User: How does this nanobody sit on its target, a DUF4265 domain-containing protein from Actinomycetes?

Target: MPDESMSNRMYIVHEEPTIISEDQYIAMVDLASFGFAGLLEQVWLGPCGDGLFQLQCIPFRFYGASLFDIARVDEEGFLVEIVRLRGHRTLRGLIAPNVVDLADIRKTIMSLAETAGLLLEWSGDRHVAIDVPLGSSFVDLLDFFREQRKAERVYWEWSDVKPFSVAGEPH

Starting design: QLQLVESGGGLVQAGGSMRLSCAASRNIRLHPVGWHRQAPGKQRELVAKIVGKKTLYADSVKGRFTISRDNTKNTVYLQMNSLKVEDTAVYYCAASINPPKDKYWGQGTQVTVSS

A model of the two together, with the target as the first chain:
Amino acid sequence: MPDESMSNRMYIVHEEPTIISEDQYIAMVDLASFGFAGLLEQVWLGPCGDGLFQLQCIPFRFYGASLFDIARVDEEGFLVEIVRLRGHRTLRGLIAPNVVDLADIRKTIMSLAETAGLLLEWSGDRHVAIDVPLGSSFVDLLDFFREQRKAERVYWEWSDVKPFSVAGEPH
Amino acid sequence: QLQLVESGGGLVQAGGSMRLSCAASRNIRLHPVGWHRQAPGKQRELVAKIVGKKTLYADSVKGRFTISRDNTKNTVYLQMNSLKVEDTAVYYCAASINPPKDKYWGQGTQVTVSS
Repeated sequence: MPDESMSNRMYIVHEEPTIISEDQYIAMVDLASFGFAGLLEQVWLGPCGDGLFQLQCIPFRFYGASLFDIARVDEEGFLVEIVRLRGHRTLRGLIAPNVVDLADIRKTIMSLAETAGLLLEWSGDRHVAIDVPLGSSFVDLLDFFREQRKAERVYWEWSDVKPFSVAGEPH
Repeated sequence: QLQLVESGGGLVQAGGSMRLSCAASRNIRLHPVGWHRQAPGKQRELVAKIVGKKTLYADSVKGRFTISRDNTKNTVYLQMNSLKVEDTAVYYCAASINPPKDKYWGQGTQVTVSS
């Protein structure tokens, strides 16, 4: 009789988190409410008092949360609520499958983010999440994304175009 | 349920090297794992931590110790070089899990550095 635990789920993992601290915990986001049934995003959290946790990675696939936002986690280890926003936005880019030579686009994104003082994380070779604090200047980076979108080479979005939600909520 | 078993401790002369292993009873790829140590009469302190591919070290061991992970063996290592007498302690492996639960701890392995 097979065990139906976590072994049947696929994971997006933050393998190179921007933040590492002494008291970090693992938690999950069920991506079903964001259109990815059967997929989880594993995130890193730091405790911040009163049983709440600070998000210590830059979200790849879920919406309505950004680096350093304060979250509640249920008894099963899932994020169930974003309790407090901390003023950051998340800009995400996906290098289109038809782009064969990724090196120049990746290098340009990283250079523009570094020049603007922005942190970023990659999920695989093609998916980037960029943290944008309140008051940041990022015109050149956004212009690059817009130009690449016109050429159908990079697709991009802000993660706050939808609120955070849990599984079972209709859209 | 996660079980952690440390091994590789023992007696070593100052200036020597030693590698500790922390074998997990199941996959720990998704878990932050740390090595802590407790010398006699002292508080337990974090020595090294690995989260994904990122590492953190205590100042007292930086440059001498290296934490690494072999996900195919569910094992985390602590490579200790240029050992000093003050590195003498019981070394513990700990894995963080999902909140609200705390950490899982191994039972410890003794490292004794003689002059």

Expert: The structures and changes in binding described here are computed, not measured. The binder's CDR1 rests against target Y11, V13 and W44, while CDR2 lies along the target loop from E15 to E22. CDR3 reaches from target D23 to a hydrophobic patch of Y25, F53 and V73.

User: What does the binder substitution V51D do?

Expert: It is expected to reduce affinity. V51 in CDR2 packs against target I20 and W44, whereas the aspartate candidate cannot be placed reliably. Burying a charge against these nonpolar side chains is probably costly.

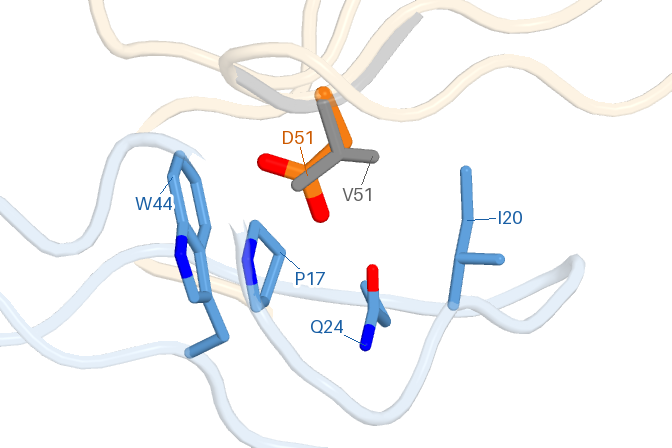
V51D laid onto the earlier pose, with the old side chain gray, the new one orange and target P17, I20, Q24 and W44 blue. In every panel, a dashed line is a polar contact in that particular model; the discussion ignores those that don't recur across predictions.

User: What about R29V in CDR1?

Expert: The calculation disfavors it. R29 has no persistent target contact and the candidate's placement is uncertain, so contacts do not explain the loss.

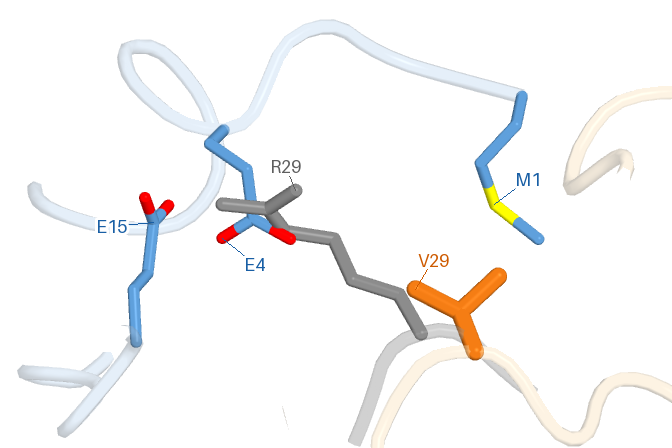
R29V with target M1, E4 and E15.

User: And H31T, in the same loop?

Expert: The modelled interaction gets weaker. H31 only grazes target I26, and no dependable pose emerges with threonine, leaving the cause unclear.

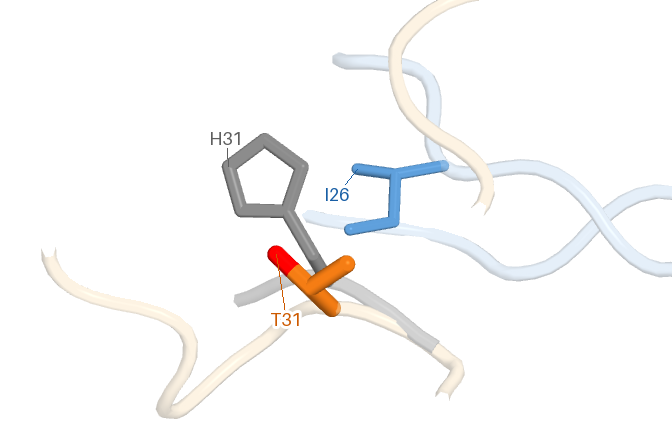
H31T with target I26.

User: How does L56F fare?

Expert: This candidate is expected to be a weaker binder. L56 in CDR2 rests on target I20. With phenylalanine the pose is uncertain; a rigid ring may fit poorly there.

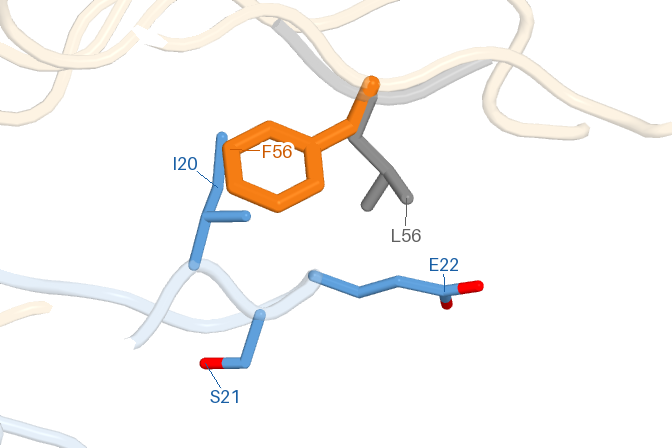
L56F laid onto the earlier pose, with target I20, S21 and E22.

User: And L56Y?

Expert: It is also disfavored by the calculation, again without a reliable pose. Both aromatic results suggest that leucine's size and shape suit target I20.

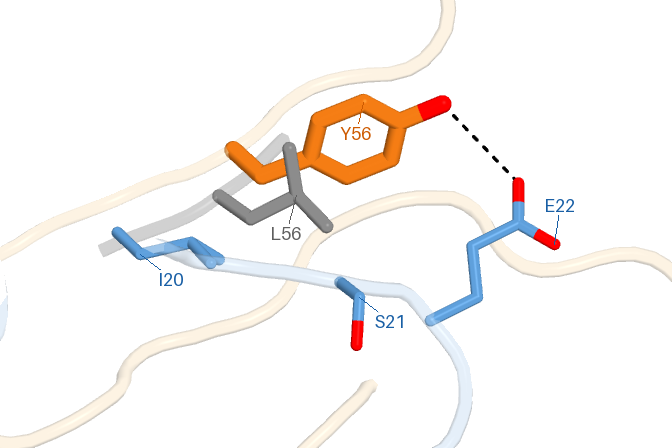
L56Y with target I20, S21 and E22.

User: What happens with K53N in CDR2?

Expert: Predicted affinity is about unchanged, so the starting design remains the current lead. Asparagine gives up lysine's salt bridge and packing with target E15, keeps their backbone hydrogen bond, and adds a hydrogen bond to target E16. The exchange may roughly balance.

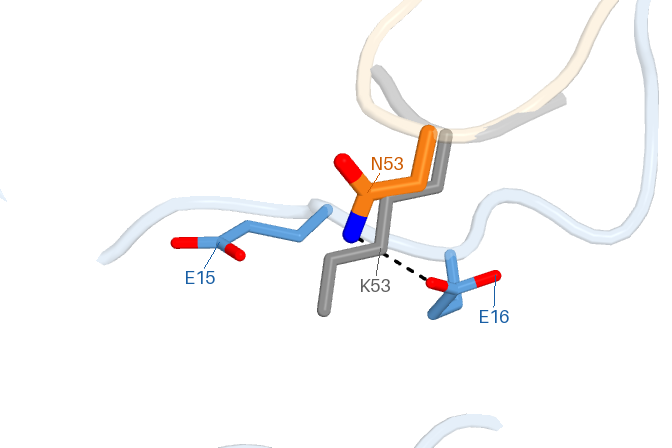
K53N with target E15 and E16.

User: What about P99L in CDR3?

Expert: It is expected to reduce affinity. P99 nestles against target Y25, F53 and V73, while the leucine candidate has no trustworthy placement. Proline plausibly supplies both compact packing and a constrained loop shape.

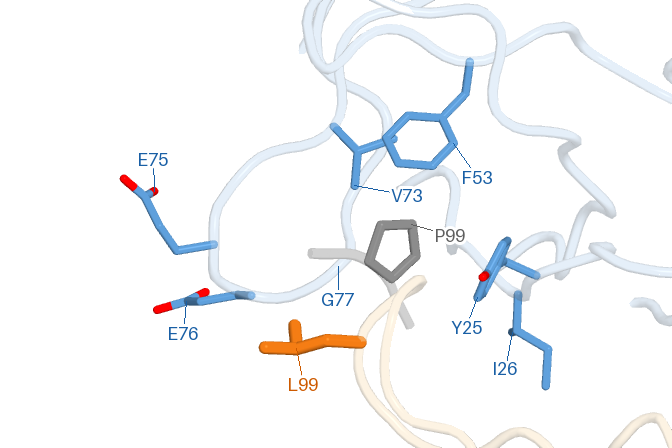
P99L with target residues including Y25, F53 and V73.

User: How does V51Q compare?

Expert: The calculation rates it about level, and V51 stays. Glutamine keeps the packing against target I20 and W44, adds P17 and Q24, and hydrogen-bonds to Q24. Binder L56 also reaches target S21. The cost of burying a flexible, polar side chain may offset these gains.

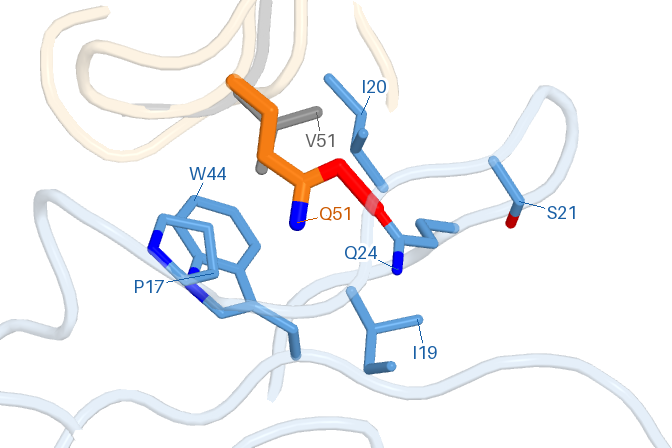
V51Q with target residues including P17, I20, Q24 and W44.

User: And I97G in CDR3?

Expert: It is expected to enhance affinity, and this candidate becomes the current lead. Both isoleucine and glycine only brush target Y25 and I26, but binder N98 now packs against I26. Removing the side chain may let the loop settle closer.

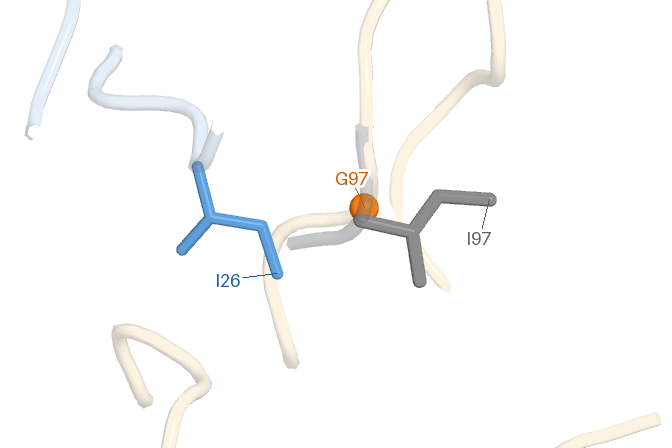
I97G with target I26.

User: What does G97L then do?

Expert: The modelled interaction gets weaker, so G97 stays. Leucine, like glycine, makes only glancing contact with target Y25 and I26. With both isoleucine and leucine behind glycine, small size or backbone freedom seems to matter.

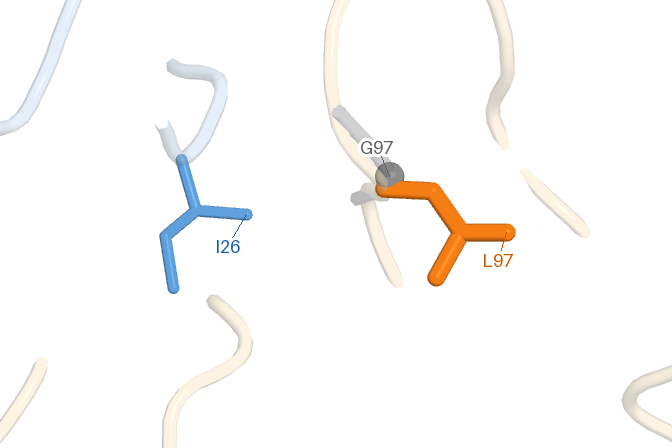
G97L with target I26.

User: What about G52D in CDR2?

Expert: The calculation strongly disfavors it. G52 lightly touches target E15 and W44, and the aspartate candidate cannot be positioned with confidence. Crowding and repulsion from E15 are plausible causes.

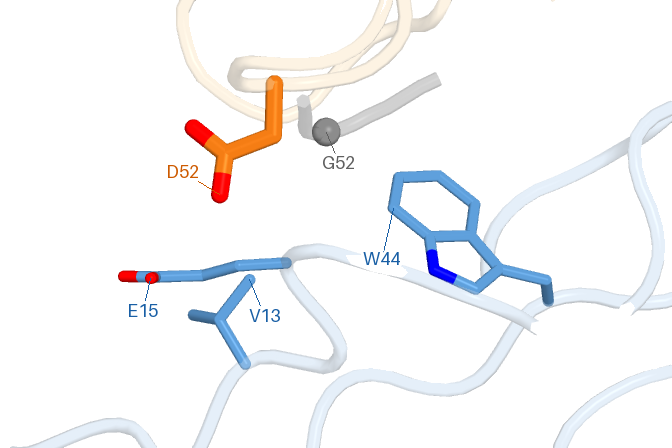
G52D with target V13, E15 and W44.

User: And G52N?

Expert: This candidate is expected to be a weaker binder. Asparagine packs against target E15 and W44 and hydrogen-bonds to the H14 backbone. However, binder K53 loses its salt bridge to target E15, and binder K49 its packing with target E22. Even a neutral side chain here seems to disturb its neighbors.

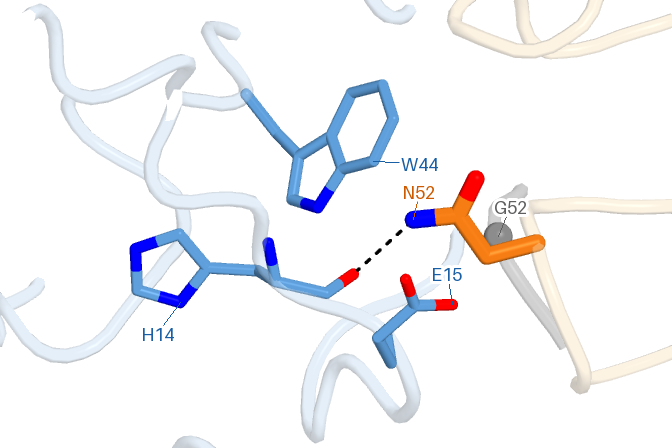
G52N with target H14, E15 and W44.

User: How does V51L do?

Expert: The modelled interaction holds about steady, and valine is kept. Leucine extends the packing from target I20 and W44 to P17 and Q24. Other contacts trade off: binder K49, for example, gains a hydrogen bond to target Q24, while binder K53 loses its salt bridge.

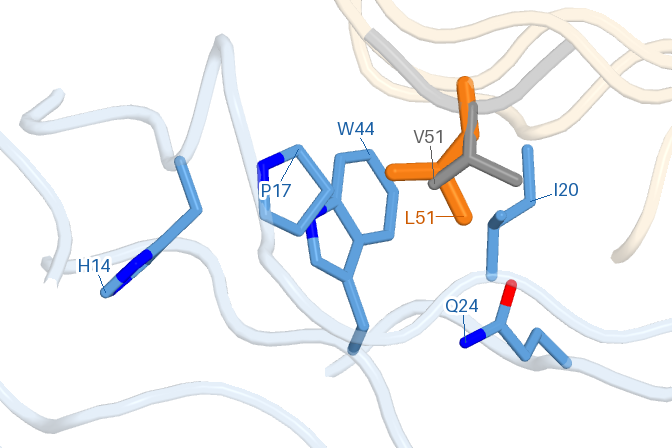
V51L with target H14, P17, I20, Q24 and W44.

User: What about P100Y in CDR3?

Expert: It is favored by the calculation and joins I97G in the current lead. P100 only skims target D74 and E75; tyrosine packs against both and V73, and hydrogen-bonds to the V73 backbone. Its reach and hydroxyl probably help. Elsewhere, binder L30 gains a backbone hydrogen bond to target Q42, though binder K53 and N98 lose some packing.

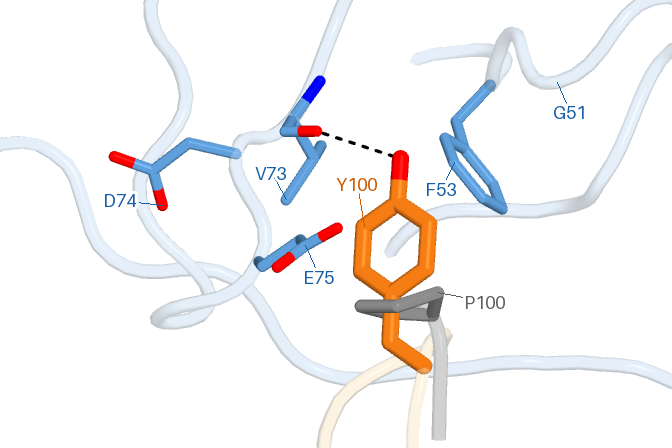
P100Y with target G51, F53, V73, D74 and E75.

User: And nearby N98S?

Expert: It is expected to reduce affinity. N98 lies against target G77, whereas serine scarcely reaches target Y25, I26 or G77 and may be too short. The new L30 hydrogen bond also disappears, as does binder S96's packing with target Y25.

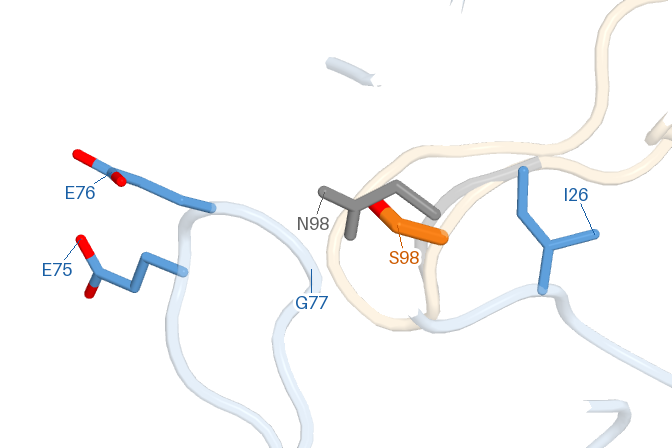
N98S with target I26, E75, E76 and G77.

User: What does H31M do?

Expert: The modelled interaction gets stronger, so the current lead becomes H31M/I97G/P100Y. H31 at this stage rests against target P2, while methionine merely grazes target I26, which does not explain the gain. The benefit may be indirect: binder K101 gains a salt bridge to target E76, and binder Y100 and K53 pack against target F53 and E15, respectively.

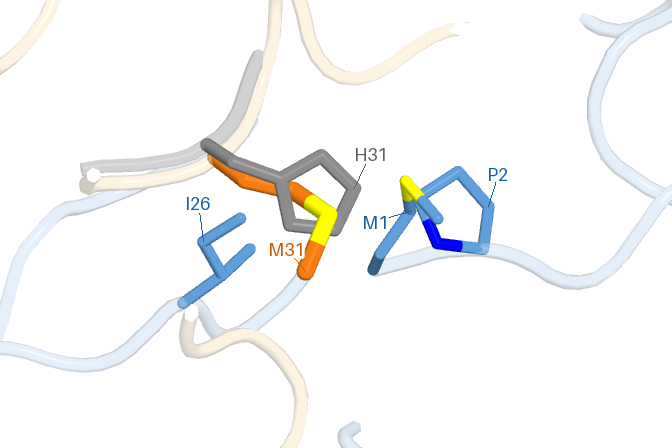
H31M with target M1, P2 and I26.

User: How about N98M?

Expert: This candidate is expected to be a much weaker binder. In the current lead, N98 hydrogen-bonds to the target E75 backbone. Methionine instead packs against target M1, E76 and G77, while binder L30 and S96 lose their hydrogen bonds to target Q42 and Q24. Together with serine's result, this suggests that asparagine's length and amide both matter.

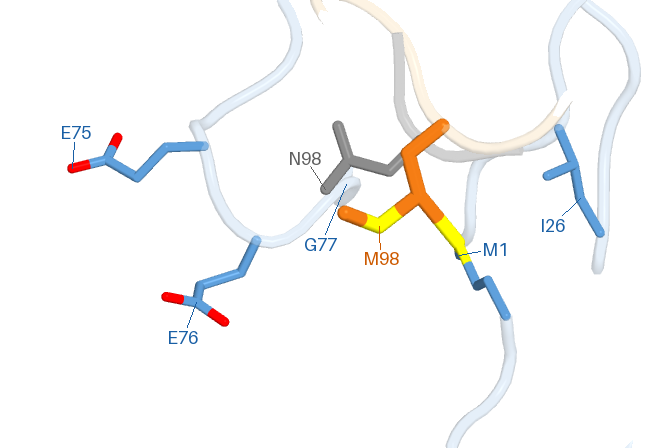
N98M with target M1, I26, E75, E76 and G77.

User: Which design comes out best, and what does this target want?

Expert: H31M/I97G/P100Y is expected to be a much stronger binder than the starting design, with moderate confidence in its predicted interface.

Final design: QLQLVESGGGLVQAGGSMRLSCAASRNIRLMPVGWHRQAPGKQRELVAKIVGKKTLYADSVKGRFTISRDNTKNTVYLQMNSLKVEDTAVYYCAASGNPYKDKYWGQGTQVTVSS

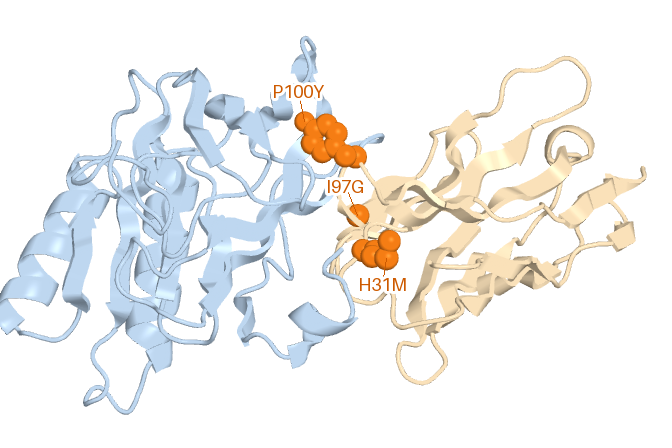
The final complex, with the target pale blue, the binder pale orange and the H31M/I97G/P100Y side chains as orange spheres.

In the binder's CDR3, the predictions favor glycine at 97, whose backbone hydrogen-bonds to target I26 in the final model, and asparagine at 98, which bonds to the target E75 backbone. A compact proline at 99 and an aromatic tyrosine at 100 together cover target Y25, F53 and V73.

In CDR2, they favor an uncharged residue at 51 against target I20 and W44, glycine at 52, and leucine at 56. Binder position 53 accepts lysine or asparagine, both keeping the backbone bond to target E15. In CDR1, they favor methionine at 31 and arginine at 29, which forms a salt bridge with target E15 in the final model.

The predictions argue against aspartate at binder positions 51 and 52, aromatic rings at 56, bulky side chains at 97, and new contacts that come at the expense of neighboring ones.